# A nanobody against a DUF2314 domain protein

The starting design was a 115-residue nanobody (VHH) that sat with all three CDR loops against a DUF2314 domain-containing protein from Planctomycetia. All structures and binding effects here were inferred by computation, not observed in experiments.

Target sequence: MKQLLGVALVIALVGCGKKPVEDKVSYVADDDPGMKAAIEKARTTVSQFTAVLKAPKPTQKGLSVKMAFADGKNTEHMWLSNVTLDGTTFHGIVNNDPEHVKTVKIGDKASIEVKKISDWMYIENKKLVGGYTLRALRDAMPPAERAEMDKSLPFTVD

Starting nanobody: QVQLQESGGGLVQAGGSLRLSCAVSGIAVRYLEVYWYRQAPGKQRELVAIIRTSGRTEYADSAKGRFTISRDNTKNTVYLQMDNLKPEDTAVYYCNAGFELFSYWGQGTQVTVSS

Co-folded model of the target and the binder:
Amino acid sequence: MKQLLGVALVIALVGCGKKPVEDKVSYVADDDPGMKAAIEKARTTVSQFTAVLKAPKPTQKGLSVKMAFADGKNTEHMWLSNVTLDGTTFHGIVNNDPEHVKTVKIGDKASIEVKKISDWMYIENKKLVGGYTLRALRDAMPPAERAEMDKSLPFTVD
Amino acid sequence: QVQLQESGGGLVQAGGSLRLSCAVSGIAVRYLEVYWYRQAPGKQRELVAIIRTSGRTEYADSAKGRFTISRDNTKNTVYLQMDNLKPEDTAVYYCNAGFELFSYWGQGTQVTVSS
């Protein structure tokens, strides 16, 4: 089975009203060593994210988790927005349409056990916190291309 | 930084053709899903066509059979070929592209179809 990692999110500006979420997919295979390490790091550090959810500060924005969706043949990873935590389960809203998986669409409610997430992120003082799968995708880019993309981000990535 | 620039719009008679271009800088277009939208005066912006990172394409019903989206990775550009144009295709056409959490918009190009 071939797994596809996809991420899509409309980030026009943090704090704008609700905008249509656009379907965006980034390809890095699940079996890529950098991506596997990123997912493992997200899972082992998720307590940092849940602490923020319990006591959010005004300087913390864009709280999101990433999870896998599957339809028997394809697997795609999608970000959830509007994340809440109930016990050991995150709840949120699918932030994009998948490219291949047909069992889920933008705007759907979804849930995932904390231990099964693919990633988490938030923005604090214009810096990305977490976002390990994003960091892995950035690391796969040629340096000049990555540097040009970084100039367009609403946050810095260290 | 990532930028999108549309071109190729203009005035054309009904039944004619135009090819719109969305030139991408700052990132290779192979990483992007690219959308064409259009907005006629007084109407909401509507989706016209999609090209996915895999190269798979999707079209709104109003565009099927007349419009073709394509991608040239060498020129870092996405195209919208519009054939058999009708006055109701008159709109500002926008390209929109996504990478991960990020969305980028062009400034738009005017297409006007006269009868």

Numbering runs sequentially along each chain, without an antibody scheme. CDR3 covered a hydrophobic patch that included the target's Trp79, Met121, Leu134 and Phe155. CDR1 leaned on the target helix carrying Glu145 and Met149, while CDR2 gathered around target Glu99 in a loop.

## The Glu145 helix

The first mutation was G26A, at a CDR1 glycine that grazed target Glu148 and Met149. With it, engagement was predicted to be preserved. Alanine added only a faint contact with target Glu145, apparently too little to matter, and the starting design remained the parent sequence.

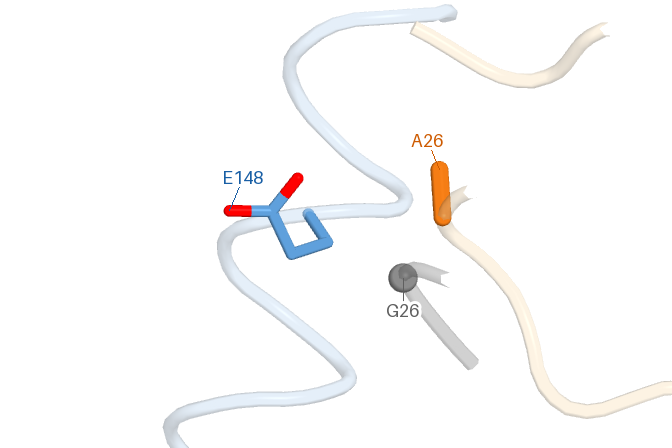
G26A beside target Glu148, with the old side chain in gray, the new one in orange and the target in blue. Here and below, any dashes link polar atoms that lie close in one sampled model; a bond that most other predictions lack is treated as absent in the text.

F99R replaced a CDR3 phenylalanine that rested against target Met141 and Met149. The prediction was a regression from the parent sequence. The design could not be placed reliably, perhaps because a charge fits poorly between two methionines. Phe99 stayed.

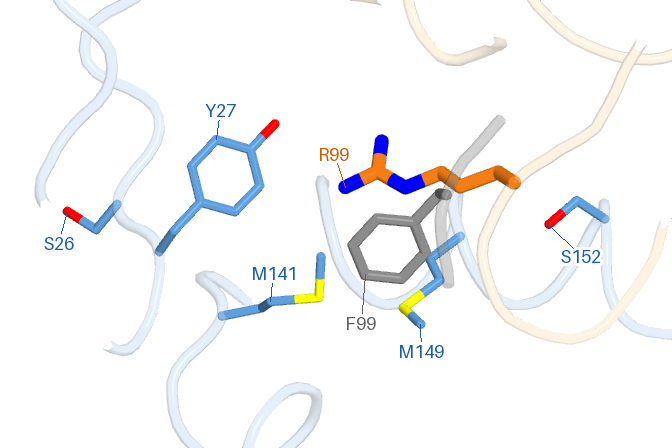
F99R with target Met141, Met149 and Ser152.

Next came Y31D, at a CDR1 tyrosine lying against target Glu145. Relative to the parent sequence, predicted affinity was lowered. No dependable pose emerged, but trading a ring for a short acid beside a glutamate plausibly cost packing and added repulsion. Tyr31 was kept.

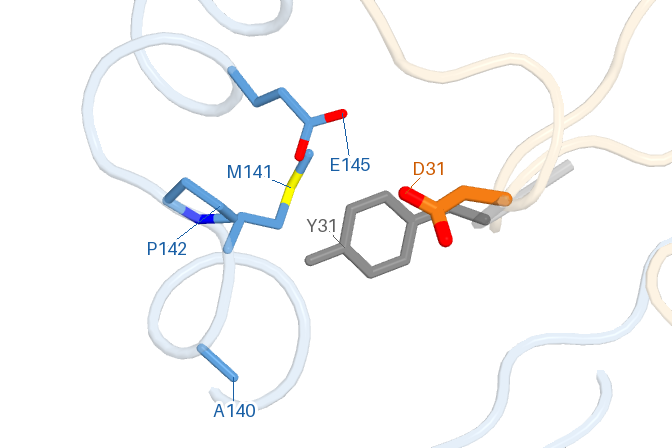
Y31D near target Met141, Pro142 and Glu145.

## The loop around target Glu99

T53S removed a methyl group from a CDR2 threonine that hydrogen-bonded to target Glu99. This design was predicted to outbind the parent sequence and replaced it. In a shifted pose, serine kept that bond and added a backbone hydrogen bond to the same glutamate. Losing the branch may have let CDR2 settle more comfortably.

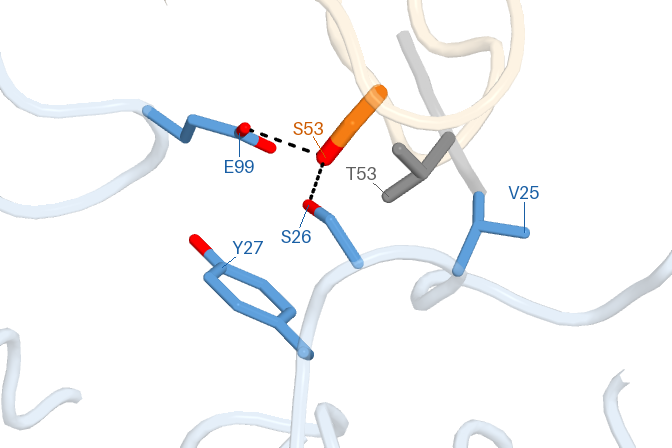
T53S with target Val25, Ser26, Tyr27 and Glu99.

G98Q put a side chain on a CDR3 glycine that had no consistent target contact. It strengthened modelled binding and joined T53S in the parent sequence. Glutamine only brushed target Asn95, Asn96, Asp97 and Ile106, and as the binder moved, its Ser53 lost both bonds to target Glu99. These contacts do not explain the gain, though replacing glycine may have stiffened CDR3.

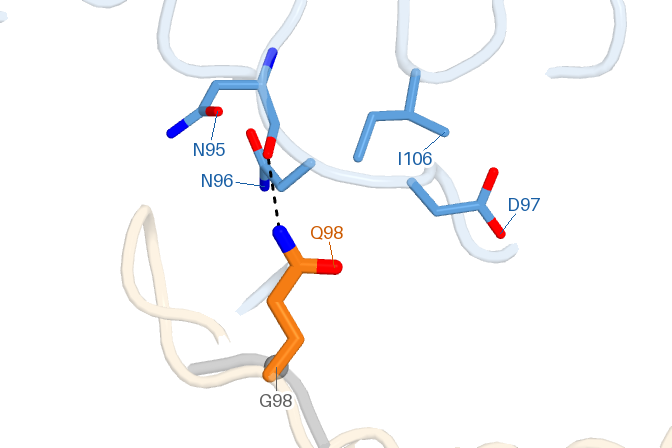
G98Q near target Asn95, Asn96, Asp97 and Ile106.

S53T restored threonine where serine now just reached target Ser26. With it installed, the design was expected to be an inferior binder, so serine stayed. Threonine skimmed target Val25 and Ser26. In the altered pose, binder Val2 gained packing against target Ser152, while binder Ala28 came off target Glu145. Again, branching seemed unwelcome here.

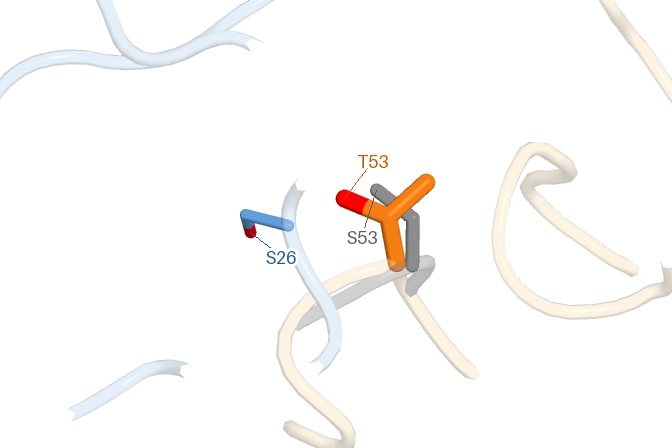
S53T beside target Ser26, with the old binder laid onto the new pose.

## CDR1 and CDR3 around target Met141

Y31H changed a tyrosine that by now lay against target Met141 and Glu145 and hydrogen-bonded to the latter. Engagement was predicted to be impaired, and the mutation was dropped. Histidine kept those contacts, but the binder shifted and its Gly26 lost a backbone hydrogen bond to target Ser152. The smaller ring may have reached its partners only by displacing CDR1.

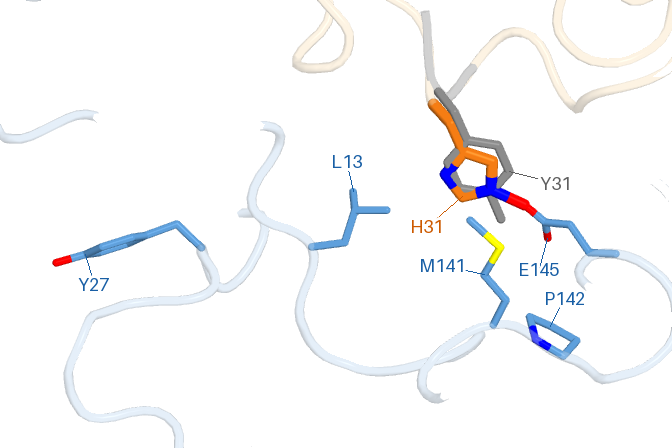
Y31H with target Tyr27, Met141 and Glu145.

R30A/F99Y altered an arginine salt-bridged to target Glu145 and the phenylalanine nestled among target Leu134, Met141 and Met149. The computed result was a large regression, and neither mutation was kept. There was no trustworthy pose. Removing the bridge, burying a hydroxyl, or both could have been responsible.

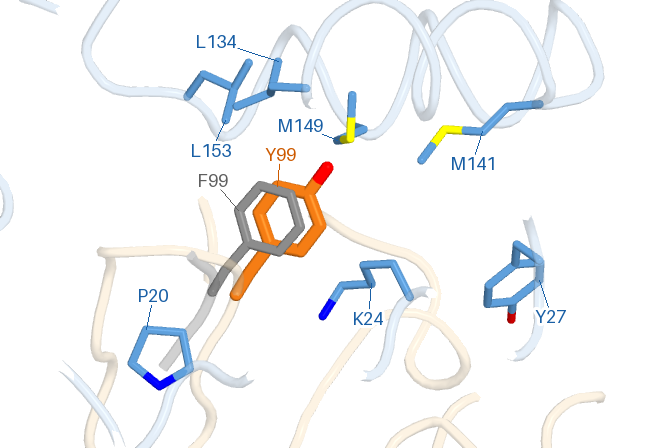
F99Y among target Leu134, Met141, Met149 and Leu153.

Y31R/L101I changed the tyrosine on target Met141 and Glu145, plus a CDR3 leucine that lay against target Trp79 and Met121 and made a backbone hydrogen bond to target Asn95. Predicted affinity fell, so the parent sequence stood. Arginine formed a salt bridge to target Glu145, but binder Arg30 lost its own, and isoleucine made only glancing contacts. The bridge seems merely to have changed hands while CDR3 loosened, though neither mutation was tested alone.

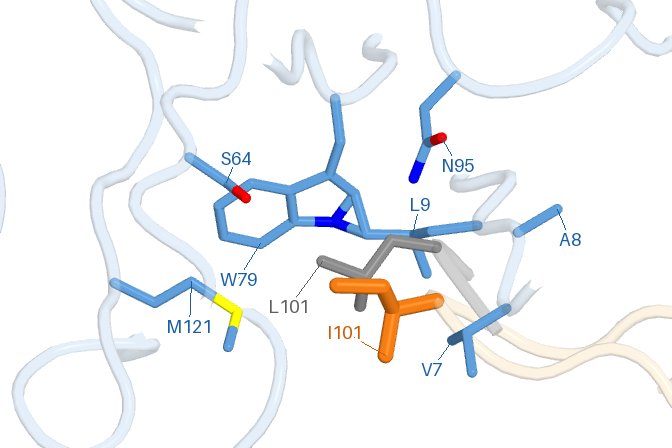
L101I with target Ser64, Trp79, Asn95 and Met121.

## The CDR2 edge

R56Y replaced an arginine that lay along target Glu99 and His100 and hydrogen-bonded to the glutamate's backbone. The design was predicted to underperform the parent sequence badly and was discarded. Tyrosine settled against target Lys19 instead, and binder Ser54 lost its hydrogen bond to target Glu99. That acidic loop probably suits a flexible, positive donor better than a rigid ring.

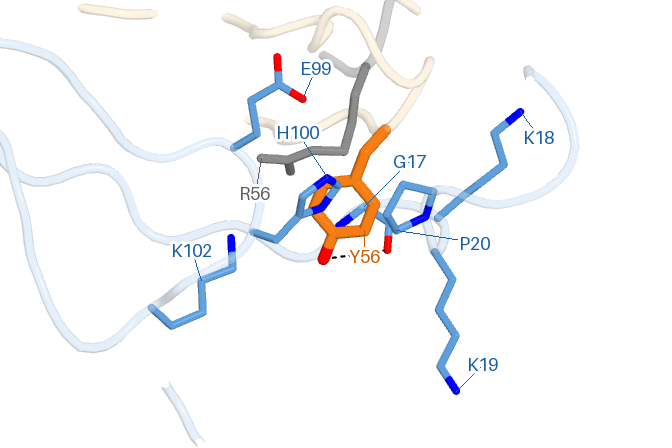
R56Y with target Lys19, Glu99, His100 and Lys102.

S53N lengthened the serine that lightly touched target Ser26. It left computed binding about as it was, and serine was retained. Asparagine found no steady partner, although binder Arg52 gained a hydrogen bond to the backbone of target Asp97. Like serine, asparagine lacks a beta branch, which may explain why it was tolerated.

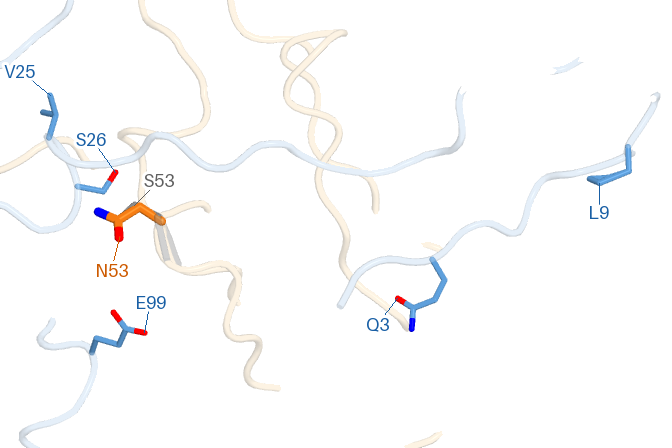
S53N near target Val25, Ser26 and Glu99.

## The aromatic contacts

Y31A removed the ring that sat on target Met141 and Glu145. The resulting design was predicted to be a far inferior binder and was set aside. Alanine met target Tyr27 in a changed pose, and binder Ala28 lost its packing against target Glu145. A methyl group presumably could not span the gap to the helix.

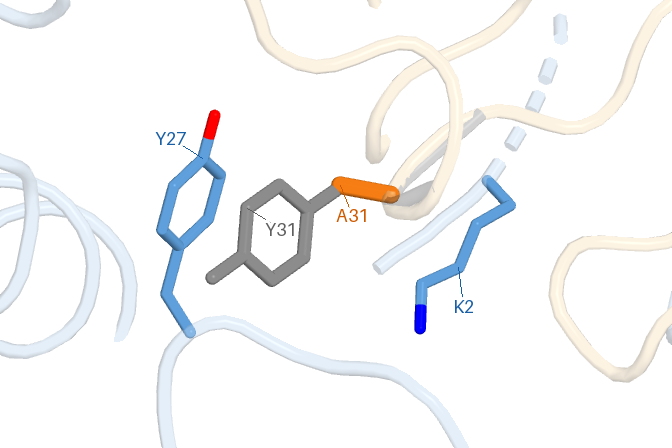
Y31A with target Lys2 and Tyr27, the old binder laid onto the new pose.

Y31L put an aliphatic side chain in place of the same tyrosine. Modelled engagement was severely impaired, and tyrosine stayed. Leucine only grazed target Ser26, Met141 and Glu145, and among other losses, binder Phe99 came away from target Met141. Hydrophobic bulk alone apparently could not replace a long, flat ring with a polar tip.

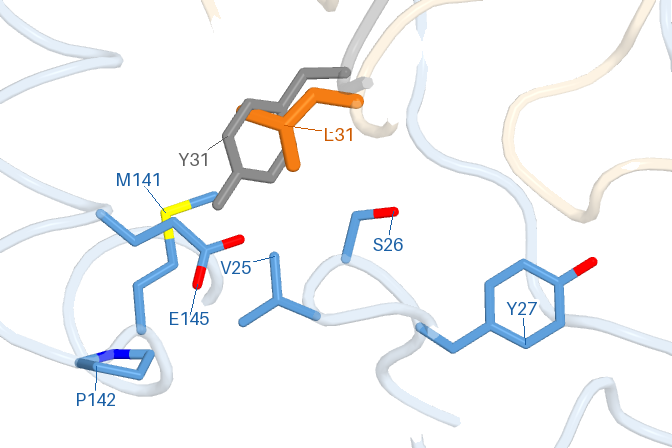
Y31L near target Ser26, Met141 and Glu145.

E33Y/F99E changed a CDR1 glutamate close to the like-charged target Glu99, along with the phenylalanine on target Leu134, Met141 and Met149. The prediction was a steep regression, and the pair was rejected. No reliable pose was found. An acid in the hydrophobic patch is my main suspect, given F99R, but the new tyrosine could have contributed.

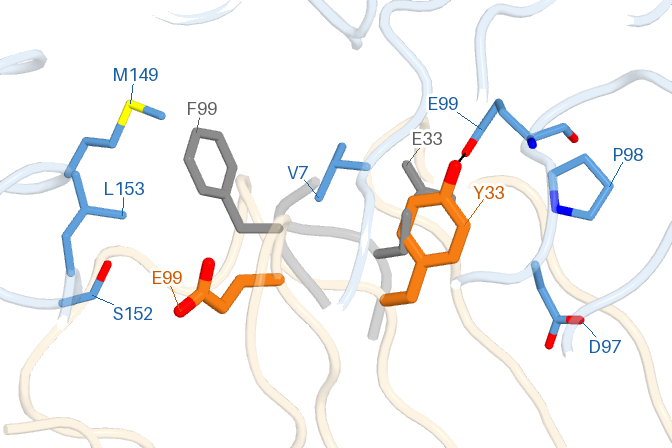
E33Y/F99E with target Asp97, Glu99, Met149 and Leu153.

E33D/F102W shortened that same glutamate near target Glu99 and enlarged a CDR3 ring resting on target Pro154 and Phe155. Predicted affinity was raised, and both mutations entered the parent sequence. Aspartate lightly touched target Asp97, while tryptophan lay against target Met121, Leu134 and Phe155. In the new pose, binder Tyr35 and Arg52 engaged target Asp97, and binder Glu100 gained a backbone hydrogen bond to target Asn96. Reduced repulsion and fuller packing are both plausible, but their shares cannot be separated.

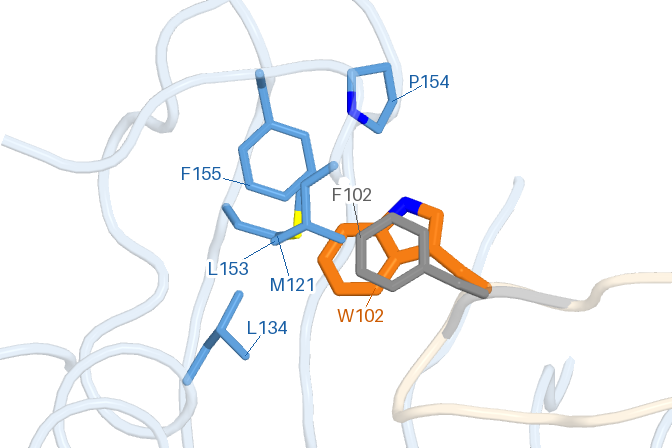
F102W among target Met121, Leu134, Pro154 and Phe155.

Y31F/D33G removed the hydroxyl from the tyrosine bonded to target Glu145, and the side chain that skimmed target Asp97. This design was predicted to fall far short of the parent sequence and was not kept. It had no convincing pose to inspect. A lost hydrogen bond or a floppier backbone could each have contributed.

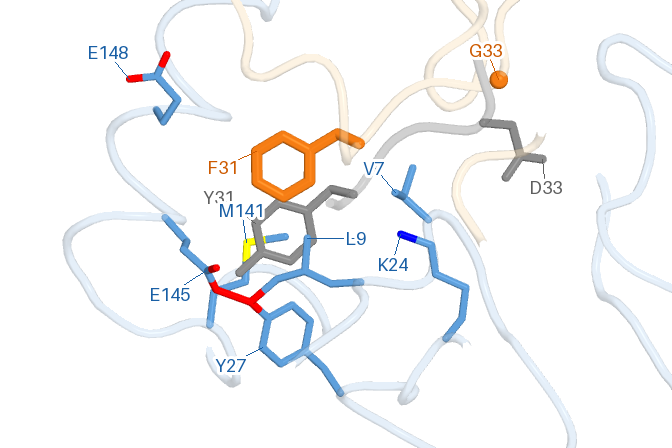
Y31F/D33G near target Tyr27, Met141 and Glu145.

## CDR2 beside target Lys102

R56K exchanged the arginine that lay against target Glu99, bonded to its backbone and sat near the positive target Lys102. Predicted binding was essentially unchanged, so arginine stayed. Lysine kept both the packing and the bond without the close like-charge contact, suggesting that either long, positive side chain could serve.

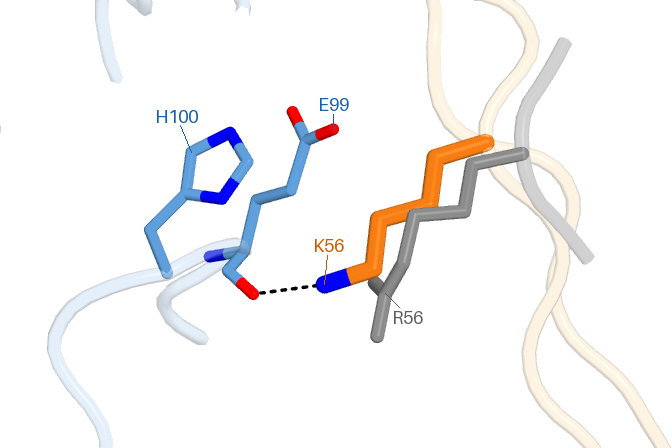
R56K beside target Glu99 and His100.

## The whole interface

The best design overall carried E33D/T53S/G98Q/F102W. It was predicted to bind far better than the starting design, with a confidently modelled interface.

Final sequence: QVQLQESGGGLVQAGGSLRLSCAVSGIAVRYLDVYWYRQAPGKQRELVAIIRSSGRTEYADSAKGRFTISRDNTKNTVYLQMDNLKPEDTAVYYCNAQFELWSYWGQGTQVTVSS

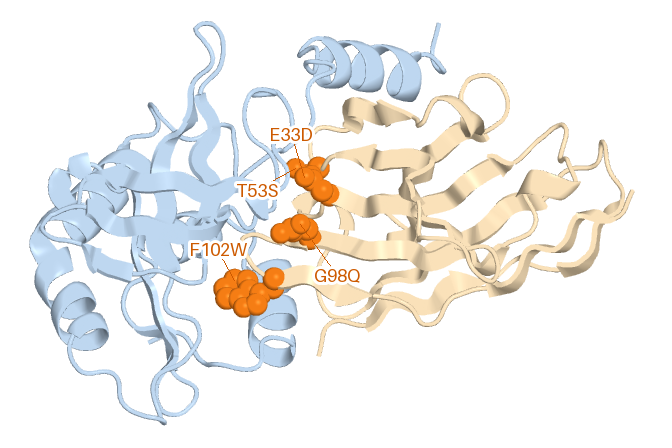
The final complex, with the target in pale blue, the binder in pale orange and side chains that differ from the start as orange spheres.

The predictions favored a hydrophobic CDR3 core: binder Phe99 against target Leu134, Met141 and Met149, binder Leu101 against target Trp79 and Met121, and binder Trp102 reaching target Phe155. Alongside them, binder Glu100 formed a salt bridge with target Lys66. In CDR1, Arg30 and Tyr31 held the target's Glu145, and no design that replaced this tyrosine matched its parent sequence.

At the target's Asp97 to Lys102 loop, the models favored polar partners: binder Tyr35, Arg52, Ser54 and Glu58, with arginine or lysine at 56. They also preferred serine or asparagine at binder position 53 and glutamine over glycine at 98. The binder's Asp33 and Trp102 were supported only as a pair.

The binder changes to avoid, by these predictions, were charge at 99, threonine at 53, tyrosine at 56 and, especially, small or aliphatic residues at 31.